One leucine sits in a loop of our target, with greasy side chains from the starting nanobody gathered around it. The target is bL21, a protein of the large subunit of the bacterial ribosome. Every structure and every verdict on binding here is computed, and none has been measured.

Here is the target: MSYAIIKTGGKQYRVRQGDRLRVEKLAGDVGAEISLDSVLALGGGADLKLGDGLGLVTAKILAHGRGRKIRIWKSKRRKGYEKRQGHRQSYTEIQITALPA

And here is the starting nanobody, our binder: QVQLVESGGGLVQAGGSLRLSCVVSGSISSYLMMGWYRQAPGKQRELVAAILESGTPGYVDSVKGRFTISKDNAKKTVYLQMNSLKPEDTADYFCNLDLGYYGDNSVWGQGTQVTVSS

Backbone model:
């Protein structure tokens, strides 16, 4: 089964055609098809291919949103008058439509 | 809790060889891939070589023919044999474990420094 390892938003993801995943916020309208050009590896065939020039992974933007608030408990324990509202992480939900040939 | 510990780095003359080791500690039931990345000062971390759980290796063009990735399942260790080293191979080398779940499921080691003198 073919898969790719991609890097976006400083994180690596193993993806296959049809996968849905949340990644760091990407530009583009919901419904748009986009190309992801940071492909680190291609696998699932006879060879494991690495390096530059492996081609593009295409995906469809399904949604943009903000996740759950992040509480920085251990490093932010101090007395203050401002209530913690948390820091929401922006994300883009995508569905992988094609891997490089 | 899975941890990776790299070793084997050091100072070596150009043309020389080093073997890096990455020992996996903790319990894992399976994984997709282990890899070696490197990061030179002021540059981004880059993938160098990877090996699937099945033992199938892969290499970037800049190291093909000079580097060999291998593993020993009994010792839970992944190796990077680096031959014909060049000054441009100087970097901090990091072991990475991809557990094979979708999304960001990587585990990183602390790194081991390789310095290749001219």

Numbering simply runs along each chain, with no antibody scheme. That leucine is the target's L50, and against it lie the binder's L47 and V60, from the framework, and A50, from CDR2. Nearby, binder L52 meets target L48. The site continues across the target's strands, where CDR1 covers Y3, I5 and R14, CDR3 reaches K11, R14 and D19, and the binder's framework Y37 hydrogen-bonds to Q12. Each mutant is compared with the parent sequence, meaning the best design up to that point.

We begin with A50N and N96D. Binder A50 rests against target L50, and binder N96 grazes target Q12. After these substitutions, the binder is predicted to bind more loosely, so we keep the parent. The mutant has no reliable placement on the target. A polar amide may sit poorly against leucine, although the new charge at 96 could also be responsible.

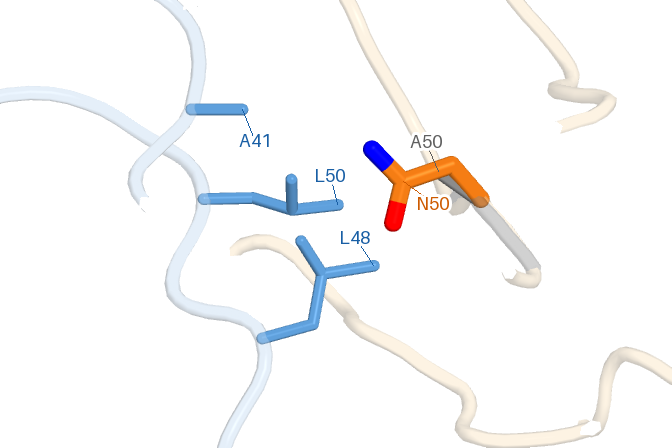
A50N laid onto the parent's pose near target A41, L48 and L50, with the old side chain gray, the new one orange and target residues blue. Here and below, any dashes link polar atoms that lie close in one sampled model; the description keeps to bonds found in a majority of the models.

Next come G58K and D98G. The binder's G58 brushes target L48 and L50, and its D98 brushes target I5. Predicted binding with this pair worsens, and the parent stays. Again the binder finds no dependable position. Lysine brings bulk and charge beside the leucines, while glycine may loosen CDR3, and we cannot separate those effects.

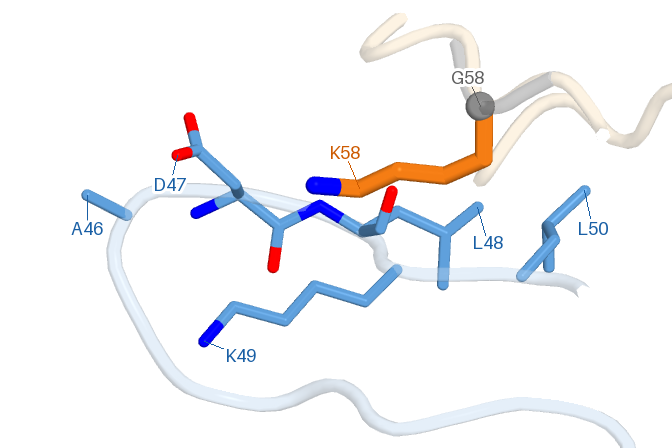
G58K laid onto the parent's pose, beside target residues A46 through L50.

Now take D98W with Y101F, both in CDR3, where the old residues lightly touch target I5 and R14, respectively. The predicted effect on target engagement is about neutral, and neither is kept. The tryptophan lies against target I5 and Q12, the phenylalanine against R14, and binder M33 settles onto I5. So there is room for these rings, but added contact need not bring a predicted gain.

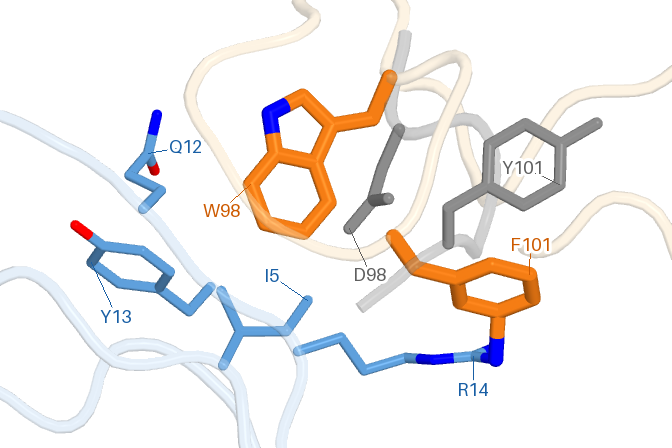
D98W and Y101F, with target I5, Q12, Y13 and R14.

Consider Y59L and S106N. Binder Y59 skims target L50, and binder S106 skims target Q12. One would expect this mutant to bind more tightly than the parent sequence, and it becomes the new parent. Both new side chains still make only light contact, with L59 also reaching target L48, while binder L52 now leans on target Y3. The benefit may be indirect, through the seating of CDR2.

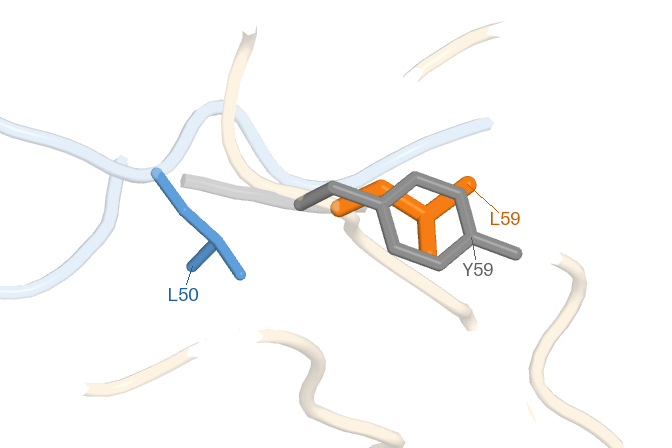
Y59L, beside target L50.

From there we try P57A and L59Y. The backbone of binder P57 hydrogen-bonds to the backbone of target L48, and binder L59 grazes target L48 and L50. After these substitutions, the binder is expected to bind more loosely, and both are dropped. No trustworthy arrangement of the complex emerges, so we have no new contacts to tell us why.

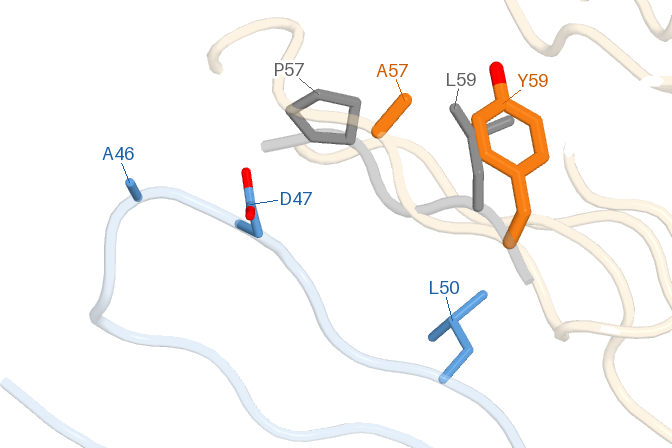
P57A and L59Y, with target A46, D47 and L50.

The next mutant carries T56K and N106L. Binder T56 rests on target D47, and binder N106 just reaches target Q12. Binding is predicted to worsen, so the parent stands. The lysine hydrogen-bonds to the backbone of target G45 and lies along L48, L106 remains peripheral, and binder D98 gains a hydrogen bond to target Q12. But the backbone bond from binder 57 to target L48 goes, as does the contact of binder L52 with target Y3. Perhaps the long lysine pulls CDR2 out of register.

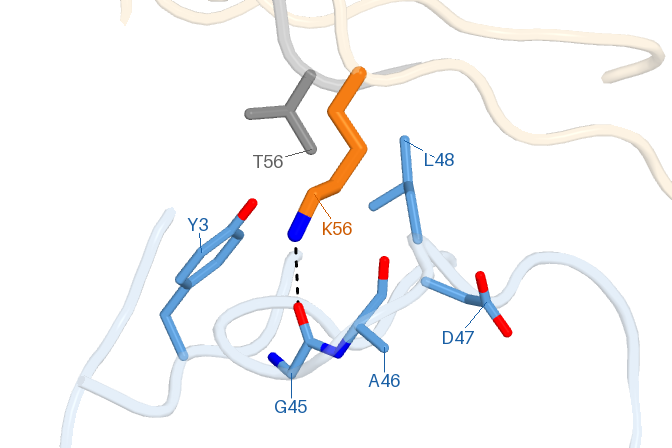
T56K, with target Y3 and G45 through L48.

Now we combine T56S, P57A and D98S. In the parent, binder T56 sits against target D47, P57 makes its backbone bond to target L48, and D98 lies against target Q12. The computed effect on engagement is an improvement, and all three are carried forward. S56 lightly touches target Y3 and L48, A57 preserves the backbone bond, and S98 hydrogen-bonds to target Q12. A small, neutral hydroxyl plausibly suits that glutamine, though the credit is shared. We also learn that P57A, dropped earlier, is acceptable in different company.

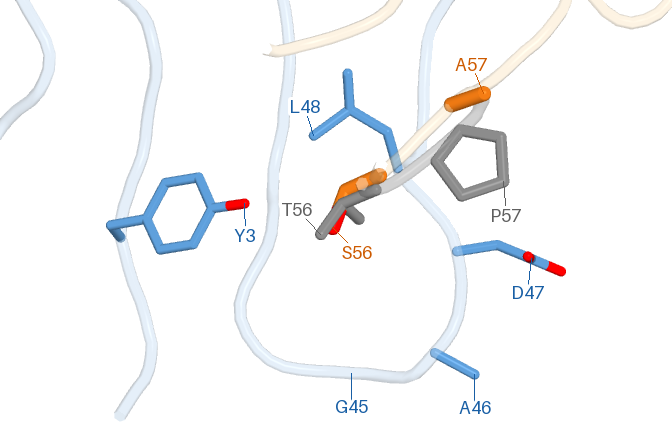
T56S and P57A, with target Y3 and G45 through L48.

Let us turn to A50W and G58A. Binder A50 is tucked against target L50, and binder G58 skims target L48 and L50. One would expect this mutant to bind far more weakly, and we leave it behind. It has no convincing docked position. Both substitutions are hydrophobic, so the likely trouble is size: there may be little spare room around these leucines.

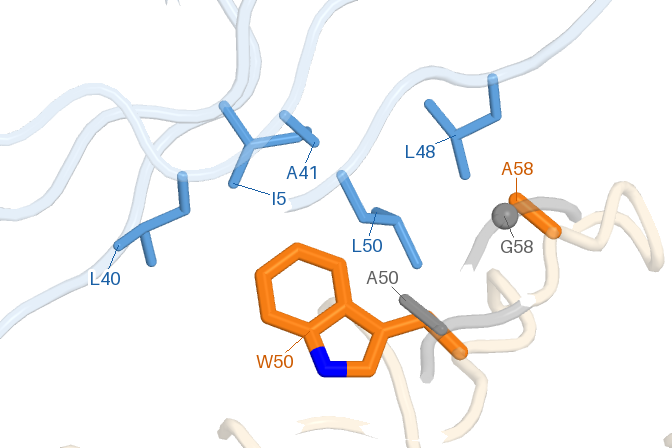
A50W and G58A, with target I5, L40, A41, L48 and L50.

Then we have A50K with Y102R. Binder A50 contacts target L50, as before, while binder Y102 has no stable partner in this parent. After the two substitutions, the binder is predicted to bind much more loosely, and neither is kept. Its placement is again uncertain. Asparagine, tryptophan and lysine at 50 all outsize alanine, which suggests a tight space, although each arrived with a second substitution.

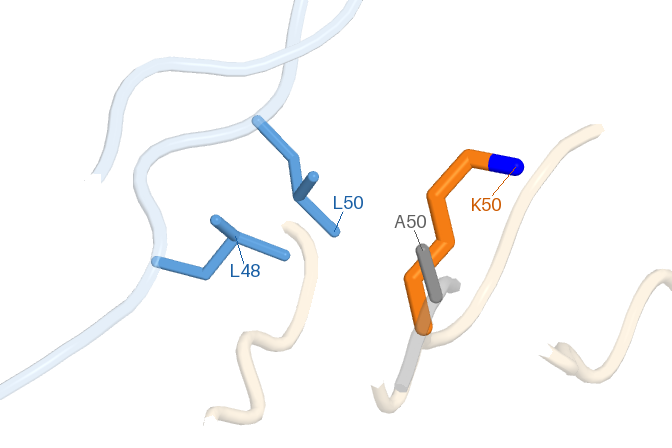
A50K, beside target L48 and L50.

Staying with CDR2, we try S56G and L59R. Binder S56 grazes target Y3 and L48, and binder L59 grazes target L48 and L50. Modelled binding worsens, and the parent remains. Glycine retains only the light touch on L48, and arginine brushes the same leucines as its predecessor. A floppier loop, or a charge beside a greasy patch, could account for the loss.

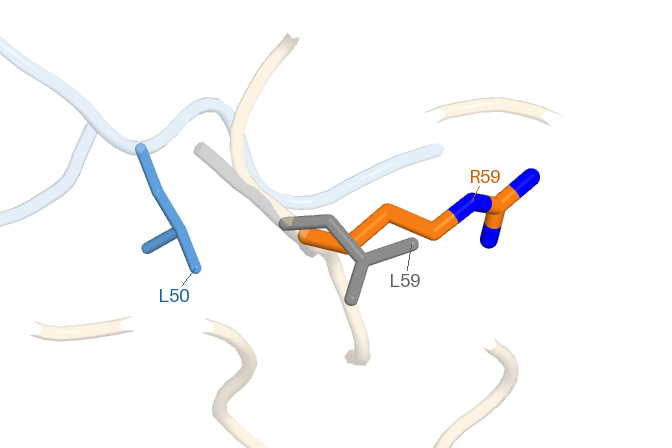
L59R, beside target L50.

Our next pair is M33F and G103Y. Binder M33 lightly touches target I5 and L40, and binder G103 lightly touches target K11. The predicted effect on engagement is a reduction, so we keep neither. Phenylalanine presses on I5 but no longer reaches L40, and the tyrosine finds no lasting partner. Possibly the ring fits less well than pliable methionine, or CDR3 needs the freedom of its glycine.

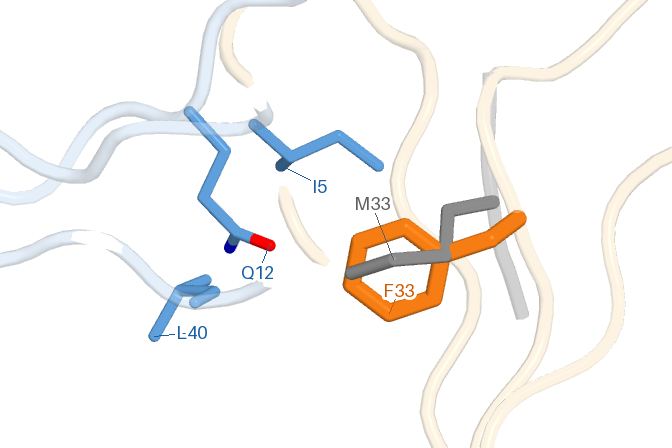
M33F, with target I5, Q12 and L40.

In CDR3, we now make Y101V and N106T. Binder Y101 skims target Q12 and Y13, while N106, in this parent, hydrogen-bonds to target Q12 and the backbone of G10. One would expect the mutant to bind about as tightly as the parent sequence, which we retain. Valine brushes target Q12, Y13 and R14. Threonine rests on Q12 without the hydrogen bonds, and binder L32 loses its contact with Q12. Those bonds appear dispensable, unless the valine compensates.

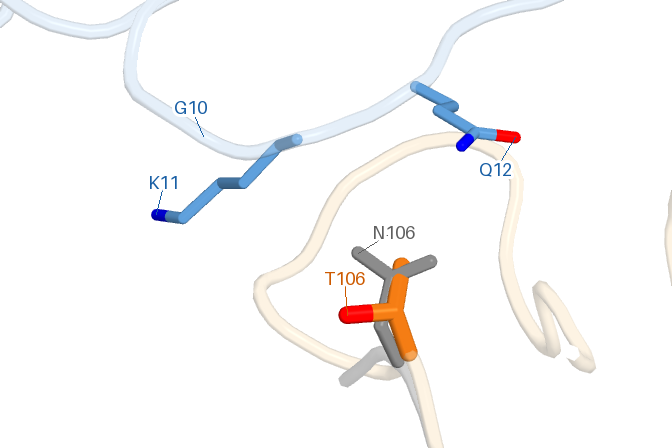
N106T, with target G10, K11 and Q12.

Take L32I together with S56V. Binder L32 spans target I5, Q12, Y13 and R14, and binder S56 just reaches target Y3 and L48. After these substitutions, the binder is predicted to bind tighter, and this is our new parent. I32 concentrates on target Y13 and R14, while V56 nestles against D47 and L48. In CDR3, S98 closes onto target Q12 and N105 onto target K11. Both new side chains branch close to the backbone, which may steady their loops, and valine offers L48 a compact nonpolar surface.

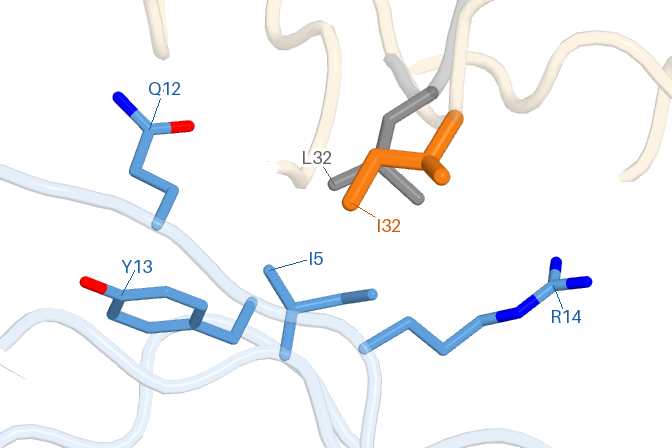
L32I, with target I5, Q12, Y13 and R14.

Now for L52E and G58E. Binder L52 lies against target Y3 and L48, and binder G58 brushes target L48 and L50. Predicted binding worsens, and both are discarded. The binder shifts on the target. E52 keeps its neighbours and hydrogen-bonds to Y3 and the backbone of G44, while E58 lies on both leucines. Binder I32, Y37 and L47 gain contact with target Y3, Q12 and L40, respectively. However, the backbone bond to target L48 is lost, along with the close fit of binder S98 and N105. Putting two carboxylates against hydrophobic surface probably costs more than the new bonds repay.

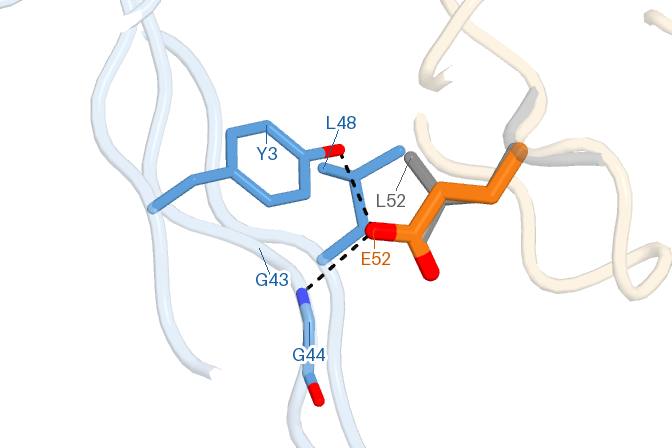
L52E with the parent laid onto the new pose, near target Y3, G43, G44 and L48.

We move to CDR1 for I28V and M34V, where neither old residue has any persistent contact with the target. The computed effect on engagement is an improvement, and both join the parent sequence. The valines make no steady contact either, yet binder I32 now reaches target I5, and binder L47 settles on target L40. Smaller side chains may let the binder's own structure adjust, but that is only an inference.

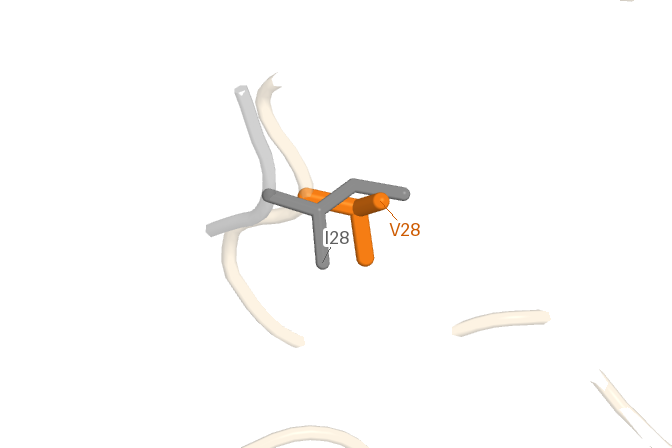
I28V, with no target residue close enough to be drawn.

Here are S54D and L59Y. Binder S54 has no regular partner on the target, and binder L59 grazes target L50. One would expect this mutant to bind about as tightly, so the parent is unchanged. The aspartate stays clear of the interface, and the tyrosine skims target L48 and L50. Tyrosine at 59 is apparently tolerated here, so any preference for leucine seems to depend on context.

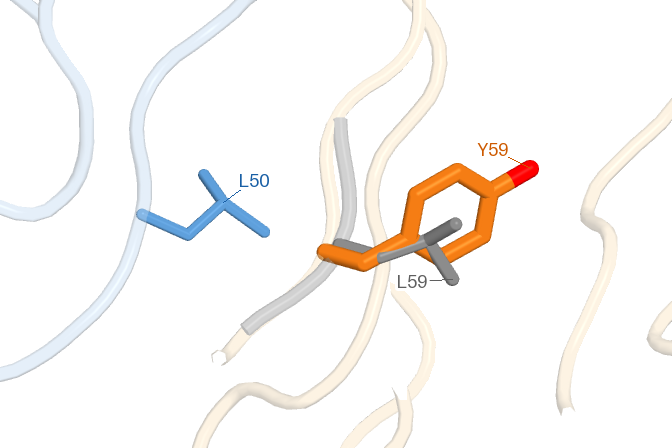
L59Y, beside target L50.

The best design overall is therefore the parent we have just kept: QVQLVESGGGLVQAGGSLRLSCVVSGSVSSYIMVGWYRQAPGKQRELVAAILESGVAGLVDSVKGRFTISKDNAKKTVYLQMNSLKPEDTADYFCNLSLGYYGDNNVWGQGTQVTVSS

Relative to the start, it carries I28V, L32I, M34V, T56V, P57A, Y59L, D98S and S106N. It is predicted to bind far better, and its modelled interface is a confident one.

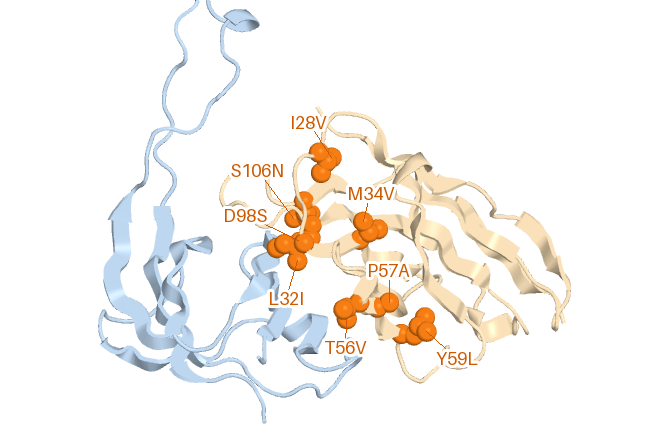
The whole final complex, with the target pale blue, the binder pale orange and the side chains that differ from the start as orange spheres.

So what does this target want? Around its L40, L48 and L50, and the neighbouring Y3, the predictions favor a close hydrophobic fit: binder L47, L52 and V60, with a small alanine at 50 and glycine at 58. They favor a compact valine at binder 56, against target D47, and a backbone hydrogen bond from binder 57 to target L48. Over target I5, they favor the aliphatic I32 and M33, with I32 also meeting target R14.

Around target G10, K11 and Q12, the favored partners are small, neutral and polar: binder N96, S98, N105 and N106, all of which form hydrogen bonds, though 106 also seems to accept threonine. Binder Y102 ends up bonded through its backbone to target K11, with its ring near target R22, V23 and Q89. Away from the interface, the predictions favor the valine pair at binder 28 and 34.

Remembering that these substitutions were always tested in groups, the predictions argue against enlarging binder 50 or 58, placing charge beside the target's leucines, and trading the backbone bond to target L48 for new side-chain contacts.